Student: The target is a bacterial protein-tyrosine-phosphatase: MSYRILFVCLGNICRSPSAEGVTRVLAQQRGLKGLQFDSAGTGAWHVGEPPYAAMQATALARGYDLSDLRARQVTTEDFDRFDLIVAMDGDNLRDLKGMRPASARAALHLFTHYAPDTTDVGPDHVPDPYYTRDFDGTLDLIESCANGLIDQL

The starting minibinder is: QSLFSDENSIKRLLKIAKIKDNDEHDKEILKMANEYIKDQGIEVTEENKDEVMNRVMKFFDKRMEKLLDTVSPKELQKLQRTHKVIRKAFQ

Predicted structure:
């Protein structure tokens, strides 16, 4: 029996492909089986593109190879194909809620829901490094959220 | 014959990103988007509006790509705002 997780951001070129690649590697390192991972974007204008070059380089330096991932747009069928859909920020979450079928069984949560921690003021969303230019800081947060997610599986 | 050569459109987008007032900025983005749509000979309909929006987003994204590593943080915020303005216009 498999558990299927979809990561969603706006463009599917920075945050969500990183969340997919990081979580896949971390789950493998813990010896977890029966997990399937994918990512998608709420927008469609990057469809078919690989992850952003700077995001790929930053991820690769930490052992996460994203080079074979390609952007795609999230569809209503994804709410049936996946058990958990994880939004990177509040705008992504709102877009997903707006397209969610009434019969959908997939759980829907913000990625920072899984961040450990709470002893200090942490971010309430994963920032878009396409604009912040902080690929390392974004990846730090993604690793933290991915570990928290895996802890709950 | 296009008003939207890469160099001219990148310069125009940078000029718009320097506009301090958000309403003025948004108006100029929409003006540029409408001119692009007209230049492409596109008639926007309910059936094609998502496709047209994606083409407009791709047009702006390719030009923004040339600017992201050279502009100020304030200009970056305006570039990020551009996507919101266009998406809202096609809702």
């Amino acid at each position: 029996m498999s558990y299927r997780i979809l990561f969603v951001c706006l463009g599917n070129i920075c945050r969500s492909p990183s969340a997919e690649g990081v979580t896949r590697v971390l789950a493998q390192q813990r010896g977890l089986k029966g997990l399937q991972f994918d990512s998608a974007g709420t927008g469609a204008w990057h469809v078919g593109e690989p992850p952003y070059a700077a995001m790929q380089a930053t991820a690769l330096a930490r052992g996460y190879d994203l080079s074979d991932l390609r952007a795609r747009q999230v569809t209503t069928e994804d709410f049936d194909r996946f058990d958990l859909i994880v939004a990177m920020d509040g705008d992504n979450l709102r877009d997903l809620k707006g397209m969610r079928p009434a019969s959908a069984r997939a759980a829907l949560h913000l990625f920072t829901h899984y961040a450990p921690d709470t002893t200090d003021v942490g971010p309430d969303h994963v920032p878009d490094p396409y604009y912040t230019r902080d690929f390392d800081g974004t990846l730090d947060l993604i690793e933290s959220c991915a570990n928290g997610l895996i802890d709950q599986l | 014959q296009s008003l939207f050569s890469d160099e001219n459109s990148i310069k125009r987008l940078l000029k718009i990103a320097k506009i301090k007032d958000n309403d003025e900025h948004d108006k100029e983005i929409l003006k540029m988007a409408n001119e692009y749509i007209k230049d492409q000979g596109i008639e926007v309909t309910e059936e094609n509006k998502d496709e047209v929006m994606n083409r407009v987003m791709k047009f702006f994204d390719k030009r923004m790509e040339k600017l992201l590593d050279t502009v100020s943080p304030k200009e970056l915020q305006k570039l990020q705002r551009t996507h919101k303005v266009i998406r809202k216009a096609f809702q």

Tutor: All structures and binding effects here are predicted by computation, not measured in a laboratory.

Student: Binder L79, in helix 4, grazes target Y131. What's the verdict on L79→V?

Tutor: Unfavourable, with far weaker predicted binding. No reliable pose emerges, which so faint a contact doesn't explain.

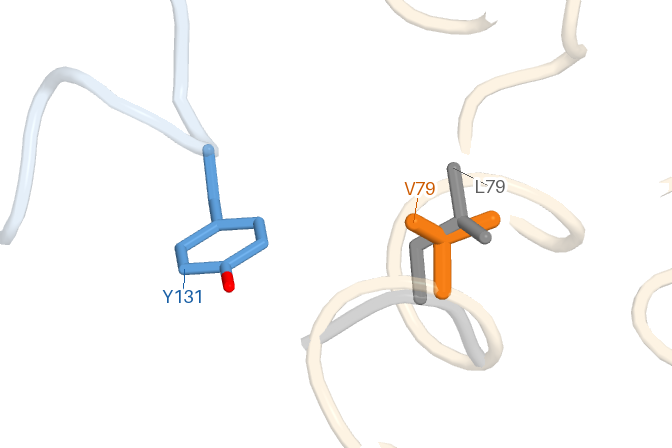
L79→V near target Y131, overlaid on the earlier pose, with the old side chain gray, the new one orange and target residues blue. The close-ups each come from a single predicted structure, whose polar contacts are dashed; a bond that most other predictions lack is treated as absent in the text.

Student: Binder L68, in helix 3, rests against target Y130, Y131 and R133. True or false: L68→R binds less tightly than the current lead.

Tutor: True, far less tightly in the prediction, and its placement becomes uncertain. Arginine may be repelled by target R133.

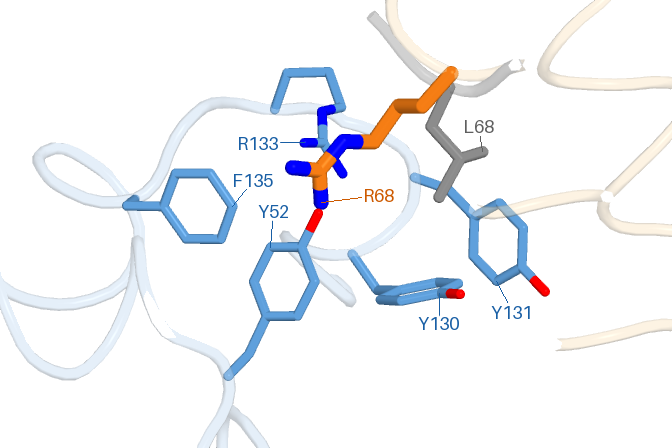
L68→R overlaid on the earlier pose, near target Y130, Y131 and R133.

Student: Binder R87, in helix 4, touches target L10 and W45 and salt-bridges D95. Tell me whether R87→Q affects binding.

Tutor: It doesn't appear to in the model. Glutamine only brushes target L10 and D95, so the salt bridge seems dispensable.

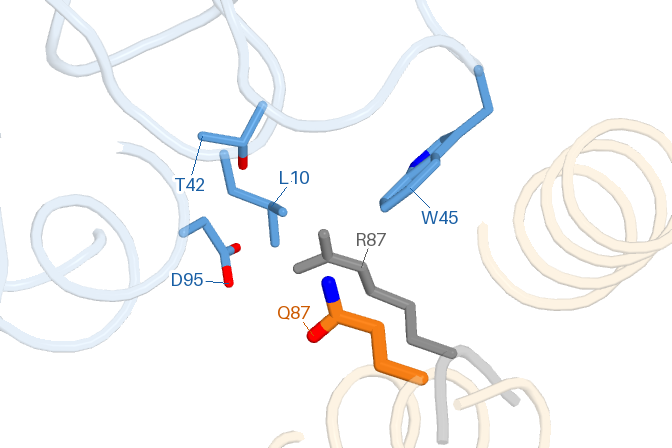
R87→Q with target L10, W45 and D95.

Student: Binder Q80, in helix 4, lies against target Y131. True or false: Q80→L strengthens binding.

Tutor: False; predicted binding gets much weaker, with no dependable pose. Glutamine's shape or polar amide may suit that tyrosine better than a branched hydrocarbon does.

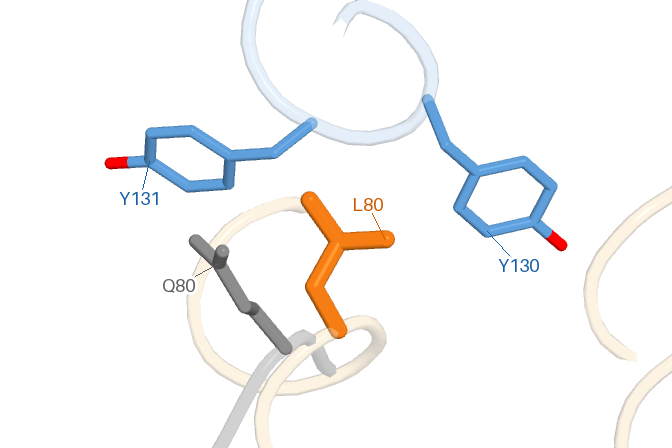
Q80→L with target Y130 and Y131.

Student: Binder L76, also in helix 4, just reaches target Y131. What's the verdict on L76→R?

Tutor: Favourable: predicted binding improves greatly, making this the current lead. R76 settles against target R133, and binder M64 now meets target Y131. Arginines can stack despite their like charges, which may help here.

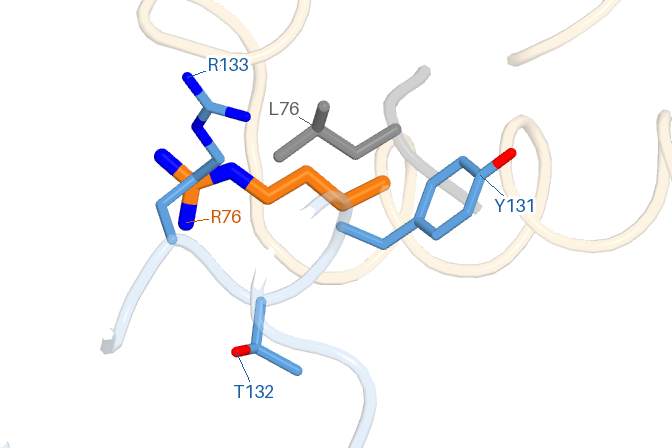
L76→R with target Y131, T132 and R133.

Student: Binder D69, in a loop, forms a salt bridge with target R133. True or false: D69→N binds less tightly than the current lead.

Tutor: True, as modelled. N69 hydrogen-bonds to target R133, but the binder shifts, gaining contacts at target Y130 and T132 and losing some at A44 and W45. The charge pair probably helps hold it in position.

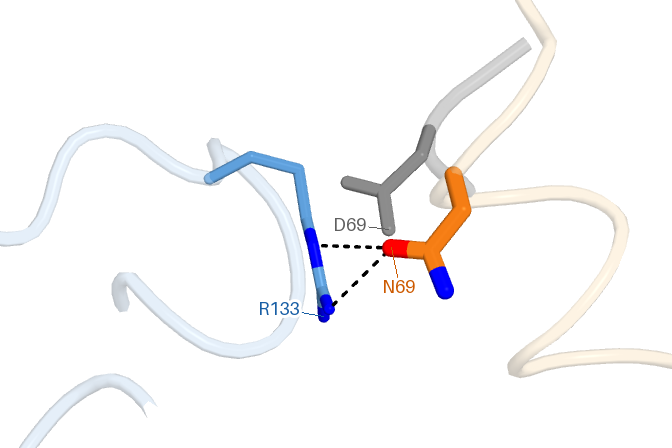
D69→N with target R133.

Student: Back to binder L68, against target Y130, Y131 and R133. Tell me whether L68→V affects binding.

Tutor: It isn't predicted to. Valine keeps only target R133, while binder R76 and L79 gain contacts with target Y131, perhaps compensating. A smaller nonpolar residue seems acceptable here.

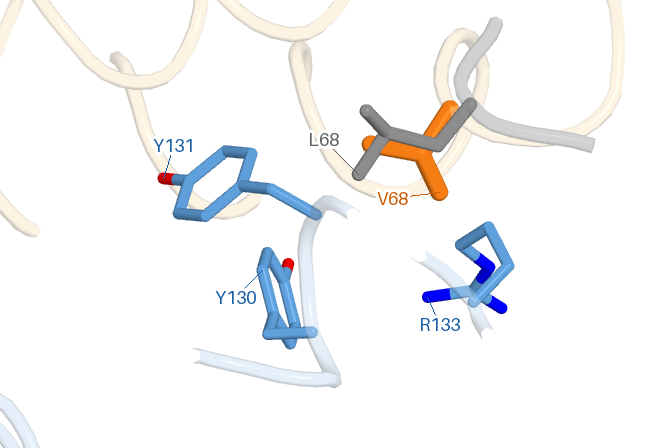
L68→V with target Y130, Y131 and R133.

Student: Binder K84, in helix 4, salt-bridges target D91. True or false: K84→H strengthens binding.

Tutor: False; computed binding is essentially unchanged. Histidine makes no lasting contact, while binder R76 gains packing against target Y131. This salt bridge looks optional too.

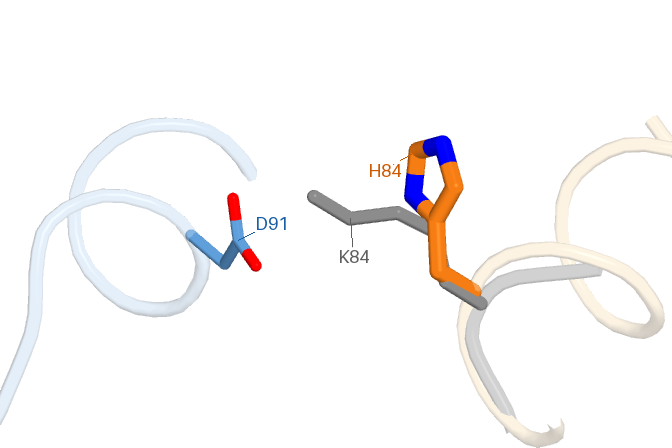
K84→H with target D91.

Student: Binder K58, in helix 3, leans on target W45. What's the verdict on K58→L?

Tutor: Neutral. Predicted binding is about the same. Leucine only skims target W45 and E49, suggesting that the lysine's packing adds little.

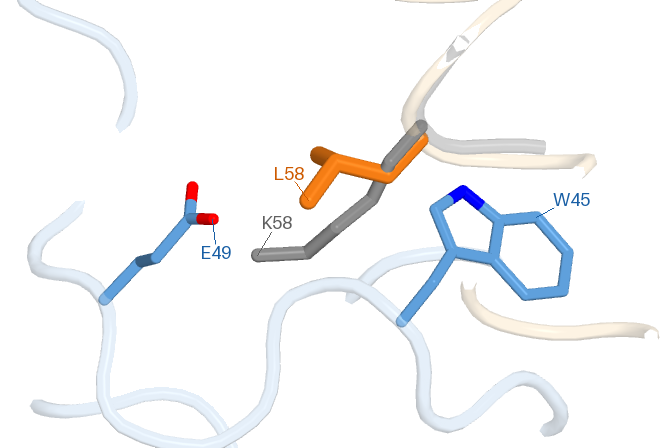
K58→L with target W45 and E49.

Student: Binder M64, in helix 3, sits against target Y131. True or false: M64→E binds less tightly than the current lead.

Tutor: False; it is predicted to bind more tightly, so the current lead becomes L76→R + M64→E. Glutamate only grazes target Y131, while binder H83 loses its hold on that tyrosine and binder R87 leaves target L10. These contacts don't explain the gain.

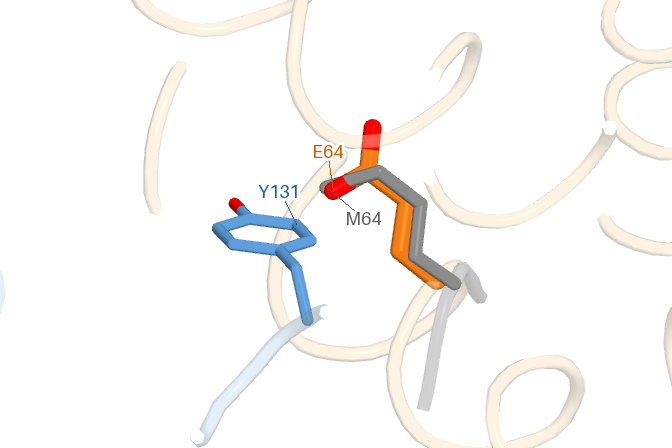
M64→E with target Y131.

Student: This round returns to binder Q80, against target Y131. Tell me whether Q80→K affects binding.

Tutor: It seems to: predicted binding weakens sharply. Lysine finds no stable partner and the binder moves. Since leucine also fares badly, the site may need a neutral, polar side chain.

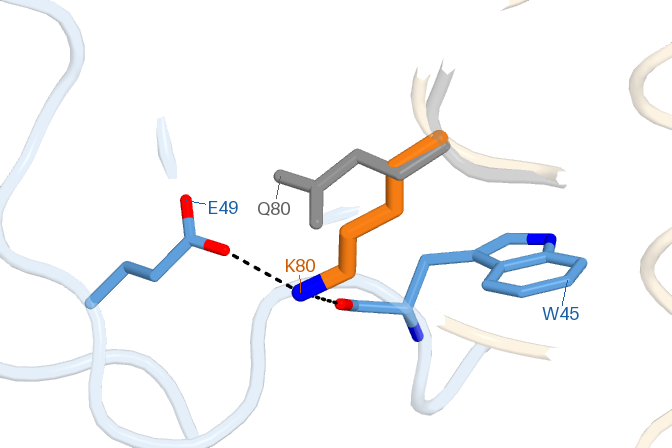
Q80→K with target W45 and E49, the old binder overlaid on the new pose.

Student: Binder D50, in helix 3, has no persistent contact with the target. True or false: D50→N strengthens binding.

Tutor: False; modelled binding is essentially unchanged. Binder E65 picks up target Y130, but asparagine stays unengaged, so the charge here probably matters little.

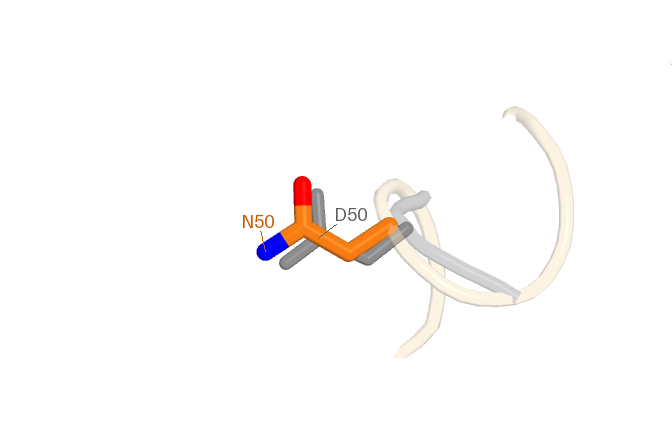
D50→N, with no target residue near enough to draw.

Student: Binder I29, in helix 2, doesn't engage the target either. What's the verdict on I29→A?

Tutor: Favourable: predicted binding improves, and the swap joins the current lead. Alanine makes no lasting contact itself. Binder D61, E65 and R87 gain packing against target W45, Y130 and L10 respectively, while binder H83 leaves target L10. The smaller side chain may let the helices settle differently.

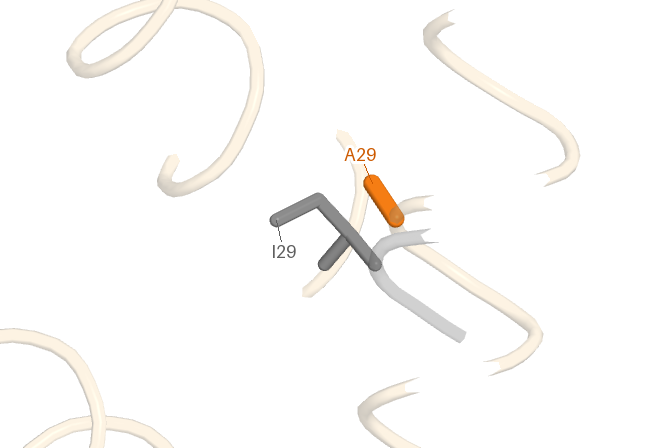
I29→A, with no target residue within drawing range.

Student: Binder E65, in helix 3, hydrogen-bonds to target Y52 and rests against it and Y130. True or false: E65→W binds less tightly than the current lead.

Tutor: True, according to the prediction. Tryptophan merely brushes target Y130, and binder D61 loses hydrogen bonds to target H46 and Y130. The large ring may fit poorly.

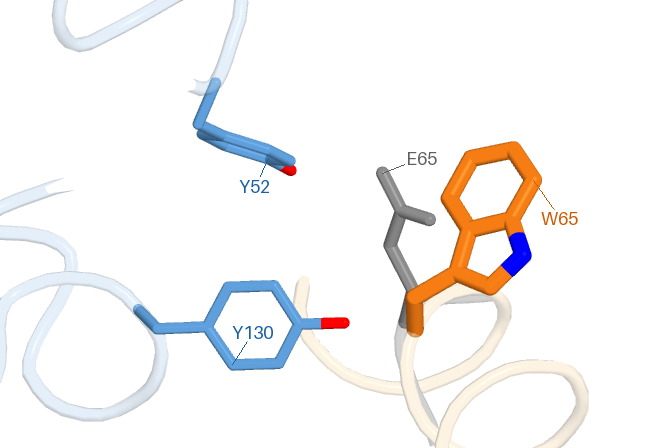
E65→W with target Y52 and Y130.

Student: Starting from that same glutamate, tell me whether E65→V affects binding.

Tutor: It doesn't appear to in the model. Valine stays against target Y130 but gives up Y52, and binder D61 loses the same hydrogen bonds. That suggests tryptophan's problem is its bulk or poor packing, rather than those lost bonds.

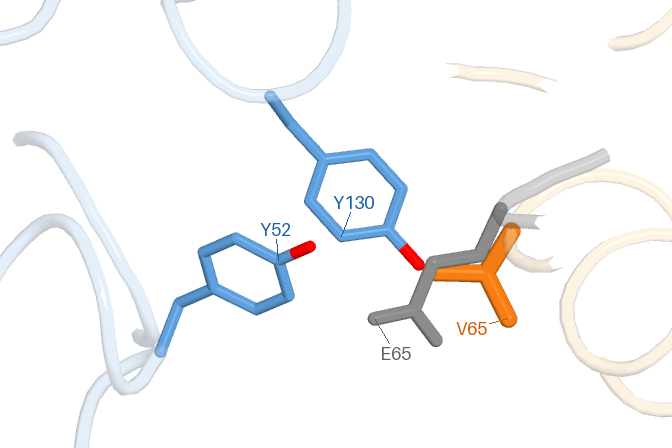
E65→V with target Y52 and Y130.

Student: Binder Q91, at the chain's end, lightly touches target D95. True or false: Q91→Y strengthens binding.

Tutor: False; expected binding hardly changes. Tyrosine finds no firm contact, and binder D61 slips off target W45 at no apparent cost.

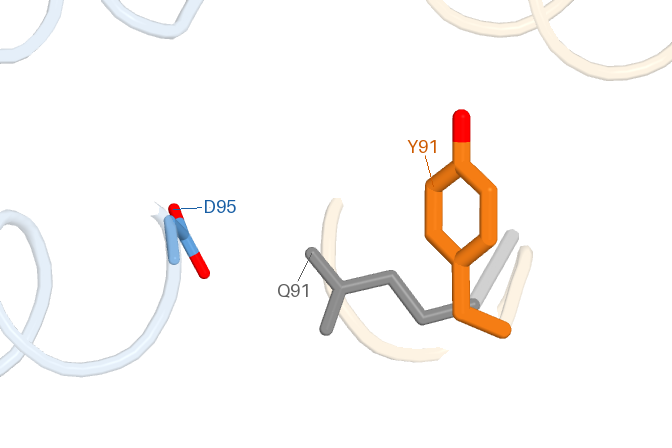
Q91→Y with target D95.

Student: And what's the verdict on Q91→T, replacing that same light contact?

Tutor: Neutral, with similar predicted binding. Threonine doesn't engage either, and binder R76 loses its hydrogen bond to the backbone of target T132. This terminal position probably contributes little.

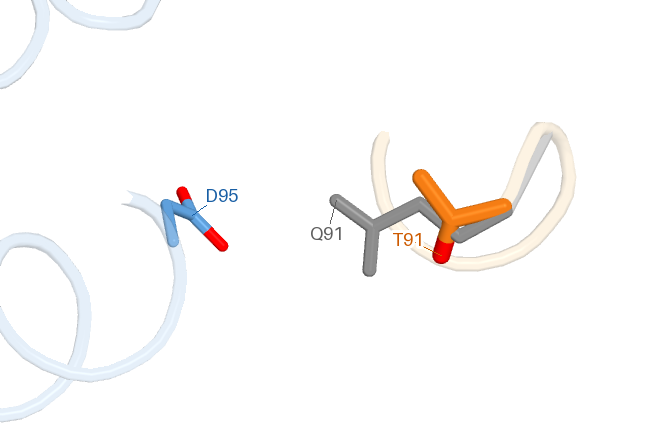
Q91→T with target D95.

Student: Which design comes out best overall?

Tutor: L76→R + M64→E + I29→A, predicted to bind far better than the start, with a confidently modelled interface: QSLFSDENSIKRLLKIAKIKDNDEHDKEALKMANEYIKDQGIEVTEENKDEVMNRVMKFFDKREEKLLDTVSPKERQKLQRTHKVIRKAFQ

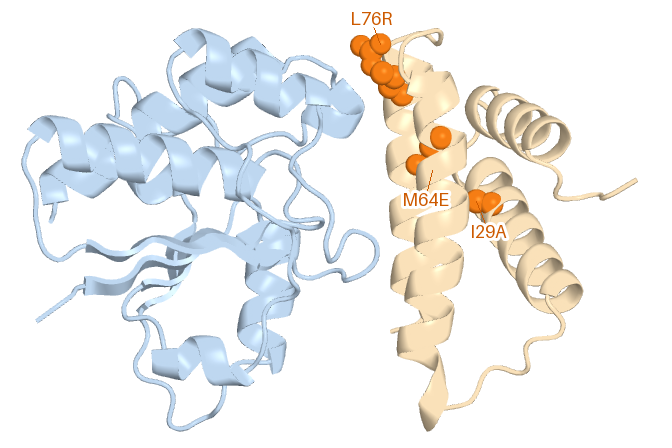
The final complex, with the target pale blue, the binder pale orange and the side chains from L76→R + M64→E + I29→A as orange spheres.

Student: So what does this target want from a binder?

Tutor: The predictions favour helices 3 and 4 covering target W45 and the stretch from Y130 to R133. Around target R133, they favour a negative charge at binder 69, a nonpolar leucine or valine at 68, and arginine at 76, which in the final design also hydrogen-bonds to the backbone of target Y131 and T132.

Beside target Y131, they favour leucine at binder 79, glutamine at 80 and glutamate at 64, which ends up hydrogen-bonded to that tyrosine. Binder M57, D61 and H83 cover target W45, though no swap tests them. Away from the target, alanine is preferred to isoleucine at binder 29.

Binder positions 50, 58, 84, 87 and 91 tolerate the swaps tried, and 65 accepts glutamate or valine. The predictions argue against tryptophan at 65, arginine at 68, asparagine at 69, valine at 79, and leucine or lysine at 80.